Antibody Fv design against an archaeal cysteine methyltransferase

Target sequence: MSANKKQKVKEKVYFFLKKIPKGKVTTYKAIANACNISPRQVGKILSENPYYNVPCHRVVRSDGNVGGFTWEEKQNQKKKITLLKKEGVNIKGKKILNFKQVFLYP

Starting design, with each chain numbered sequentially: VH: DVQLVESGGGLVQPGGSLRLSCTVSGISVSTASFTWVRQAPGKGLEYIGYIFSTGSTYYADSVKGRFTISKDTSKNTVYLQMNSLRAEDTAVYYCARAFTNAVGFSLWGQGTLVTVSS VL: DIQMTQSPSTLSASVGDRVTITCQSSQNLTNPFQVSWYQQKPGKAPKLLIYWADELESGVPSRFSGSGSGTEFTLTISSLQPDDFATYYCAGGLSVSDVTFGQGTKLEIK

A model of the two together, with the target as the first chain:
């Protein structure tokens, strides 16, 4: 994939994620499907997000597990959970309660 | 423990170049993001730029085109290459470990002084 | 480019006082993770106190707190201690290319 195409895919990921509002989440899989890339590629793109109005912390695993957060090590998962709770997402341990109600397709 | 140590500061003439080093211990530069911030004597803090763990770089407008951030994973070091230096670039230069996706500079070196003078 | 206007420039206070420092952004900051606060003592590097506008960094005393949204953010010290006399900076950002520190607030004992 050319550098220009890689940049266009990144902007597409950021565009879809901007639409996920406070109190809602989406998944790596849902973003991956919308952008025709792998969930692992989504994770890599989110780790390079330069824009502070793109809510990378709202991307979780499709099983409702909050998952990792690529901006730091394991301590970043705690920070991701803290942010989601502040936005009104109900979480016990690493799992989103009532995941189906807060999940949005991009 | 994670430590950052800046080096390479000194006296340089206007129009000159200088490369600063930020030697990192305790973590790999391939797994964390870093920033450079400077402080002119008696003045406030000024943001310079940012390098993602992946190597992508971004710059404040004040230094864009003159300064370049890079890293060397084999030496576990982040660099600031400064070209076309001006008197206004005189400052203590800090490197810092930076948050990804947030404004936050969680760990700082002690800084290195750059003096641009005739 | 975002501007962060910090007030006051200098603040004199006594041990035990409640102190508030204000930072105003030139643009609306829609997310709390766009703002952080730092303490700096003479001859030392800055130290992160507050991130995400109101989250306390590990190891920072609980007398420090942050608040605010939109264009106005505050750092509060609930009961000033001798160790708190320093210069304080806010930082705000729109992107990794556009981050600005406030001009600083020097907190002096008196």
């Amino acid at each position: 994939m050319s550098a220009n195409k890689k940049q266009k895919v990144k902007e597409k990921v950021y565009f879809f994620l901007k639409k996920i509002p406070k109190g809602k989440v989406t998944t790596y899989k849902a973003i991956a499907n919308a952008c025709n890339i792998s969930p692992r590629q989504v994770g890599k793109i989110l780790s390079e997000n330069p824009y502070y109005n793109v809510p990378c912390h709202r991307v979780v695993r499709s099983d409702g597990n909050v998952g990792g957060f690529t901006w730091e090590e394991k301590q970043n998962q705690k920070k991701k959970i803290t942010l989601l709770k502040k936005e009104g997402v109900n979480i016990k341990g690493k799992k989103i309660l009532n995941f189906k109600q807060v999940f949005l397709y991009p | 423990d994670v430590q950052l140590v800046e080096s390479g500061g000194g006296l340089v003439q206007p129009g000159g170049s200088l490369r600063l080093s930020c030697t990192v211990s305790g973590i790999s530069v391939s797994t964390a993001s870093f920033t450079w911030v400077r402080q002119a004597p008696g003045k406030g803090l000024e943001y310079i730029g940012y390098i993602f763990s992946t190597g992508s770089t971004y710059y404040a407008d004040s230094v864009k085109g003159r300064f370049t951030i890079s890293k060397d994973t084999s030496k576990n070091t982040v660099y600031l290459q400064m070209n076309s230096l001006r008197a206004e670039d005189t400052a203590v230069y800090y490197c810092a470990r930076a948050f990804t996706n947030a404004v936050g500079f969680s760990l700082w070196g002690q800084g290195t002084l750059v003096t641009v003078s005739s | 480019d975002i501007q962060m206007t910090q007030s006051p420039s200098t603040l004199s206070a006594s041990v035990g006082d409640r102190v508030t420092i204000t930072c105003q952004s030139s643009q609306n900051l829609t997310n709390p993770f766009q703002v952080s606060w730092y303490q700096q003592k003479p001859g030392k590097a800055p130290k992160l106190l507050i991130y995400w506008a109101d989250e306390l960094e590990s190891g920072v005393p609980s007398r420090f707190s942050g608040s605010g949204s939109g264009t106005e953010f505050t750092l509060t010290i609930s009961s000033l201690q001798p160790d708190d006399f320093a210069t304080y900076y806010c930082a705000g950002g729109l992107s990794v290319s556009d981050v600005t520190f406030g001009q600083g607030t020097k907190l002096e004992i008196k």

Every structure and binding outcome here came from computation, not experiment.

1. Heavy-chain A102->P/V103->L altered CDR-H3, where A102 grazed target Y52 and V103 packed against it. The pair greatly weakened predicted affinity, so the start remained the working design. Both new residues made the same contacts as before, which left the loss unexplained. Proline may have strained the loop, or leucine crowded it.

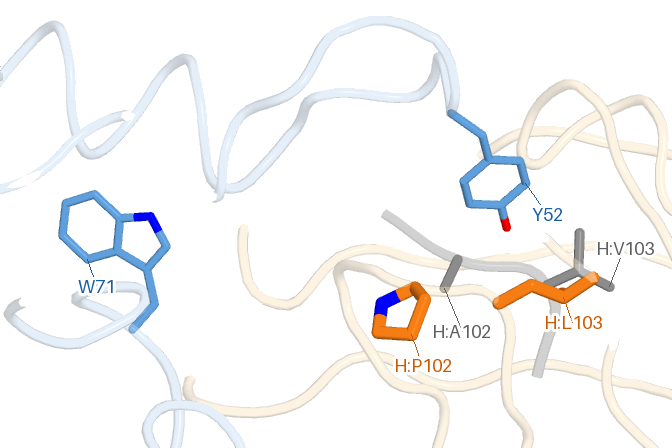
Heavy-chain A102->P/V103->L near target Y52 and W71, with old side chains gray, new ones orange and target residues blue. Dashes in these pictures mark polar contacts in a single prediction; the text goes by what most predictions agree on, which may be fewer bonds.

2. Light-chain N31->L/F33->Y changed CDR-L1. N31 hydrogen-bonded to the backbone of target Y52, and F33 lay against target Y52, H57 and L83. Against the working design, the prediction came out better, and both swaps were kept. L31 packed on target N53, V54 and P55, while Y33 still met H57 and L83 and hydrogen-bonded to the H57 side chain and backbone. Light-chain Q34 also reached target N53. Either the nonpolar cover or the new bonds could have helped.

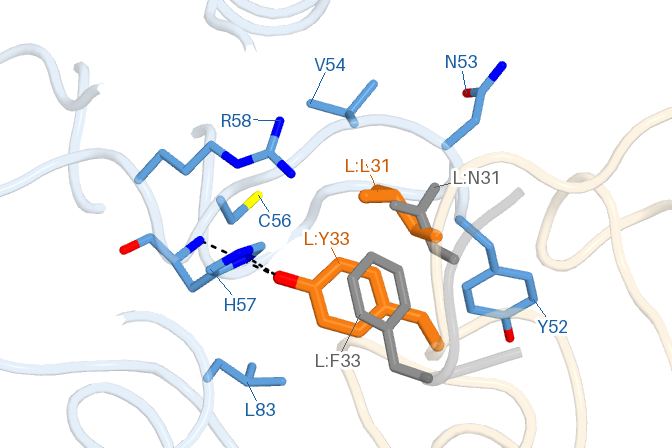
Light-chain N31->L/F33->Y beside target Y52, N53, V54, H57 and L83.

3. Heavy-chain R97->P replaced a CDR-H3 arginine that had paired with target E73 in the starting model but now only brushed E72. Introducing it gave a decline in predicted binding, and it was dropped. P97 had no lasting target contact. Losing a positive charge near these glutamates, or restricting the loop's backbone, probably accounted for the decline.

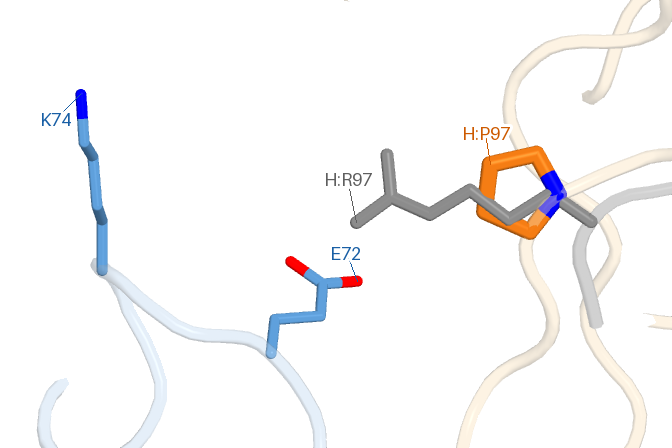
Heavy-chain R97->P near target E72 and K74.

4. Heavy-chain T31->N came with light-chain V96->M. T31, in CDR-H1, skimmed target E73. V96, in CDR-L3, packed on target P50 and Y52 and shared a backbone hydrogen bond with P50. The swaps left predicted affinity about as it was and were not kept. All those contacts persisted, plausibly because one site was peripheral and the other relied partly on its backbone.

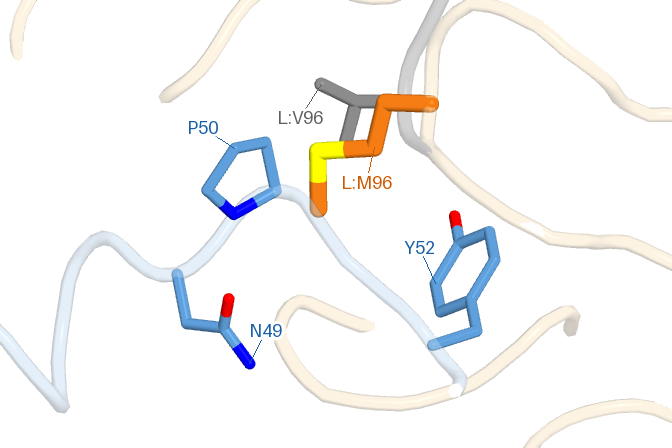
Light-chain V96->M beside target N49, P50 and Y52.

5. Light-chain Q34->L replaced a CDR-L1 glutamine resting on target Y52 and N53. The modelled result was far worse than the working design, which stood. L34 held Y52 but lost N53. Light-chain L31 came off target V54 and P55, and light-chain Y33 lost its bond to the target H57 side chain while gaining one to the Y52 backbone. The polar, unbranched glutamine seemed to help seat the whole loop.

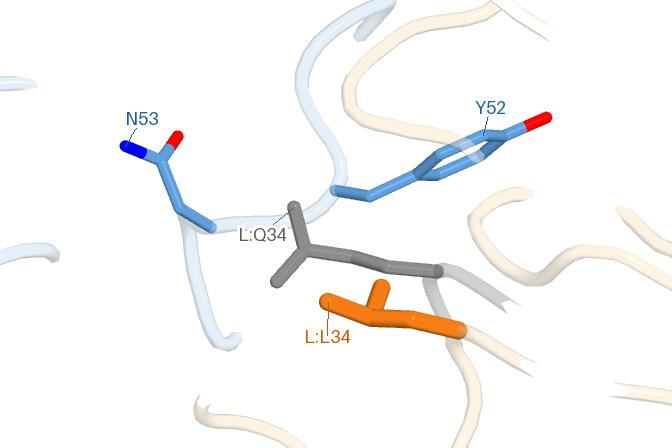
Light-chain Q34->L beside target Y52 and N53.

6. Heavy-chain A102->Y enlarged a CDR-H3 residue that now sat against target W71. This brought a steep decline in predicted binding, and alanine stayed. Y102 packed on target W71 and E72 and hydrogen-bonded to E72. Heavy-chain S33 and N101 also gained bonds, while heavy-chain T54 left target E48. The added contacts did not explain the loss, although a bulky ring might have forced a poorer overall fit.

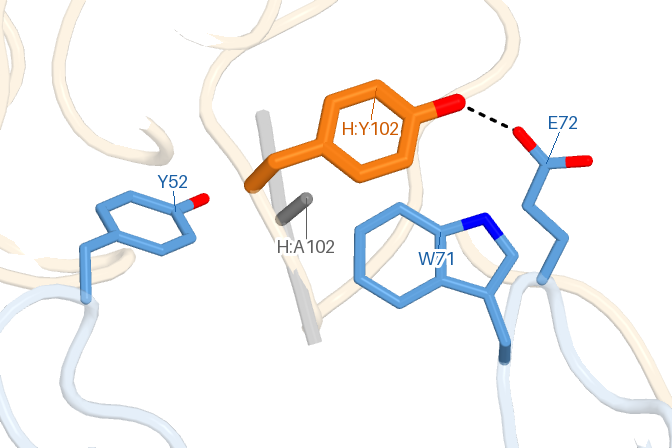
Heavy-chain A102->Y among target Y52, W71 and E72.

7. Heavy-chain S33->G removed a CDR-H1 side chain that only just reached target E73. Predicted affinity was essentially unchanged, and the swap was not adopted. G33 made no consistent contact, suggesting that the serine had contributed little.

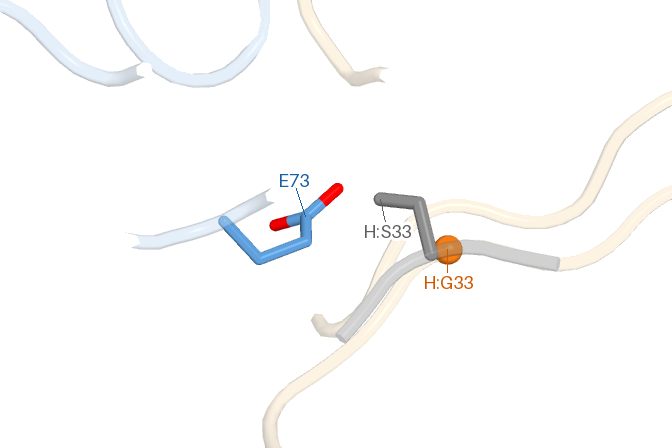
Heavy-chain S33->G near target E73.

8. Heavy-chain N101->R lengthened a CDR-H3 residue in faint contact with target L46, Y52, C56 and F69. The prediction was better, and this became the working design. R101 packed on target N49 and C56 and hydrogen-bonded to the T70 backbone. Its reach probably let it fill space and find a backbone carbonyl that asparagine had missed.

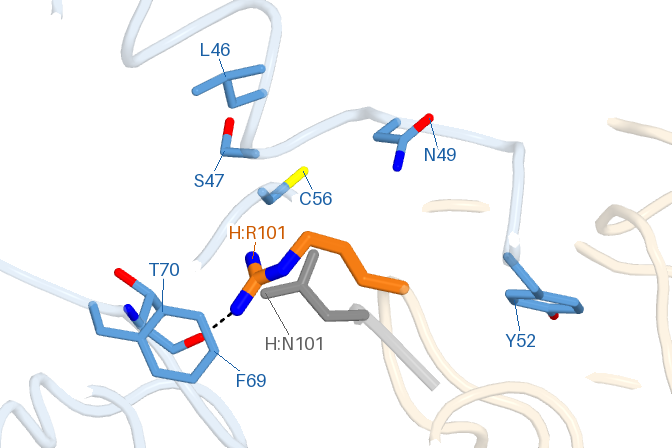
Heavy-chain N101->R among target N49, Y52, C56, F69 and T70.

9. Light-chain Y33->F/E57->Q combined swaps in CDR-L1 and CDR-L2. Y33 packed on target H57 and L83 and hydrogen-bonded to H57, while E57 lay near the like-charged target E72. Together they gave an improvement in predicted binding and were carried forward. F33 kept the packing without the bond, and Q57 settled on no target partner. Relief of charge repulsion was a plausible reason, though neither swap was tested alone.

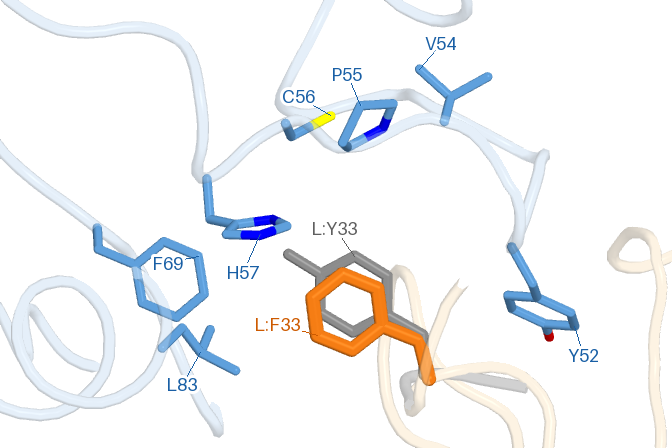
Light-chain Y33->F near target Y52, H57, F69 and L83.

10. Heavy-chain F99->S came with light-chain L94->Y. F99, in CDR-H3, covered target W71 and E72, and L94, in CDR-L3, shared a backbone hydrogen bond with target Y52. The pair weakened predicted affinity and was discarded. S99 kept only W71, although heavy-chain R97 gained a bond to the target E72 backbone. Y94 retained its bond and added packing on target N53. Losing the phenylalanine's broad surface may have outweighed these gains.

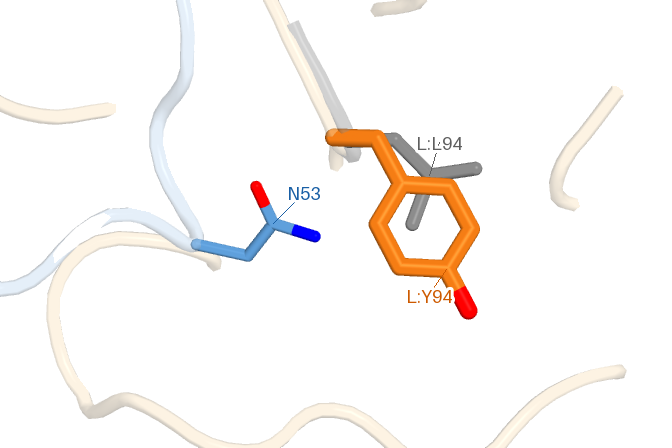
Light-chain L94->Y beside target N53.

11. Heavy-chain A32->Q/R101->N altered a CDR-H1 alanine touching target E73 and the arginine that met target C56 and the T70 backbone. The computed outcome was worse, so the working design stood. Q32 still touched E73, but N101 merely grazed target Y52. Heavy-chain R97 lost the salt bridge it had been making with E73, while heavy-chain T54 bonded to target E48. The reversal at 101 fitted trial 8, though Q32 may also have disturbed the bridge.

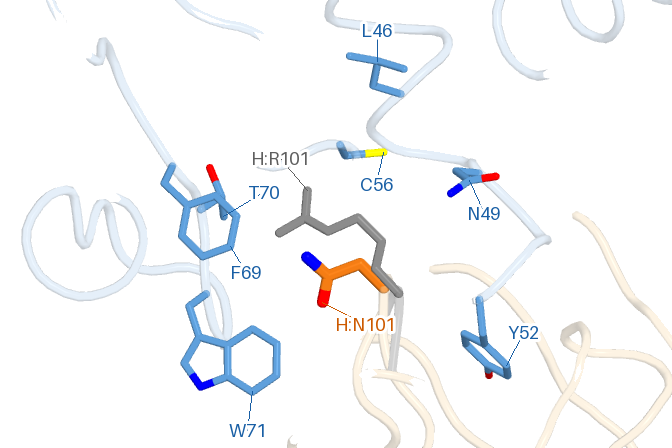
Heavy-chain R101->N among target Y52, C56, F69 and T70.

12. Heavy-chain R97->N/V103->Y replaced the salt-bridge partner of target E73 and the valine on target Y52. Predicted binding declined sharply, and neither swap was kept. N97 only brushed target E72, and Y103 found no stable contact. Heavy-chain A32 left E73, heavy-chain F99 and A102 left target W71, and light-chain V99 picked up Y52. Lost charge, added bulk or both apparently unseated CDR-H3.

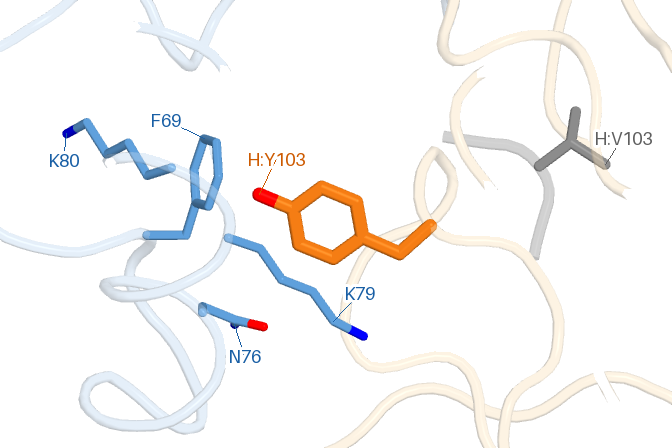
Heavy-chain V103->Y with target F69, N76, K79 and K80, the old binder laid onto the new pose.

13. Light-chain L94->F changed the side chain of the residue whose backbone bonded to target Y52. Predicted affinity stayed about level, and leucine was retained. F94 preserved the bond and packed on target N53, as tyrosine had. This tolerance of a ring suggested, without proving it, that heavy-chain F99->S had been the costly swap in trial 10.

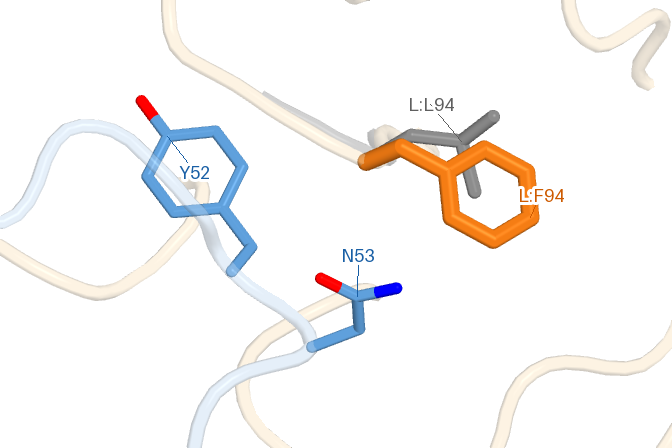
Light-chain L94->F beside target Y52 and N53.

14. Heavy-chain Y58->R came with light-chain Y51->P. Y58, in CDR-H2, lay on target P50, while the framework Y51 packed on target W71 and hydrogen-bonded to K79. The prediction was far worse than for the working design, and both were dropped. Neither replacement held on to the target. Heavy-chain A32 and R97 lost target E73, and heavy-chain F52 lost E48, although heavy-chain R101 and light-chain F33 gained contacts. Removing both rings probably shifted the docking, and proline may have distorted the framework.

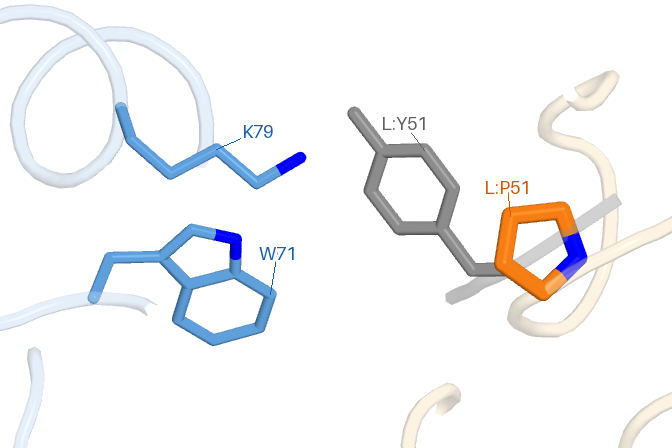
Light-chain Y51->P near target W71 and K79.

15. Heavy-chain F52->H/R101->Q changed a CDR-H2 ring lying on target E48 and P50, along with the arginine at target C56 and T70. The pair gave no clear shift in predicted binding and was not adopted. H52 kept E48 and hydrogen-bonded to the target S47 backbone, while Q101 hardly reached target Y52. The new bond may have offset the arginine's lost contacts, or glutamine may simply have been tolerated.

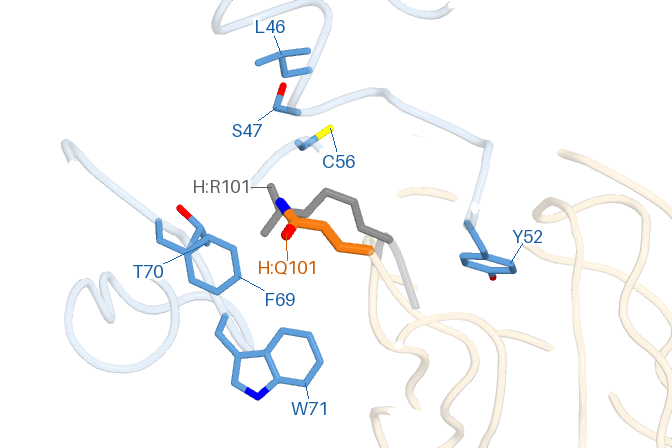
Heavy-chain R101->Q among target Y52, C56, F69 and T70.

The best design was the one from trial 9, carrying heavy-chain N101->R and light-chain N31->L/E57->Q. It was predicted to bind far better than the start, with a confidently modelled interface.

Final design: VH: DVQLVESGGGLVQPGGSLRLSCTVSGISVSTASFTWVRQAPGKGLEYIGYIFSTGSTYYADSVKGRFTISKDTSKNTVYLQMNSLRAEDTAVYYCARAFTRAVGFSLWGQGTLVTVSS VL: DIQMTQSPSTLSASVGDRVTITCQSSQNLTLPFQVSWYQQKPGKAPKLLIYWADELQSGVPSRFSGSGSGTEFTLTISSLQPDDFATYYCAGGLSVSDVTFGQGTKLEIK

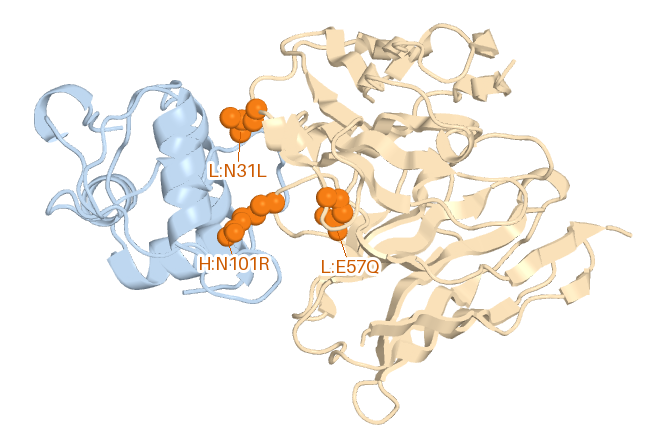
The final complex, with the target pale blue, the binder pale orange and side chains that differ from the start as orange spheres.

The predictions favored close packing along target P50 to H57. Light-chain L31 and F33 supplied nonpolar cover, with glutamine preferred to leucine at light-chain 34. The backbones of light-chain 94 and 96 bonded to target Y52 and P50 and tolerated the larger side chains tried, while heavy-chain F52, Y58 and V103 packed on the same region. At heavy-chain 101, arginine reaching target C56 and T70 was favored over asparagine, though glutamine paired with heavy-chain H52 did about as well.

Around target W71, the favored design placed aromatic heavy-chain F99 and light-chain Y51 and W52, along with a small heavy-chain A102. Its charges complemented the target: heavy-chain R97 met E73, the untested light-chain D54 and E55 met K86, and light-chain 57 was neutral rather than acidic near E72.

The predictions argued against bulk at heavy-chain 102 and, less certainly, 103, against losing arginine at heavy-chain 97, and against trading interface rings for non-aromatic residues. Every trial that introduced a proline fared worse, and extra contacts alone did not guarantee better predicted binding.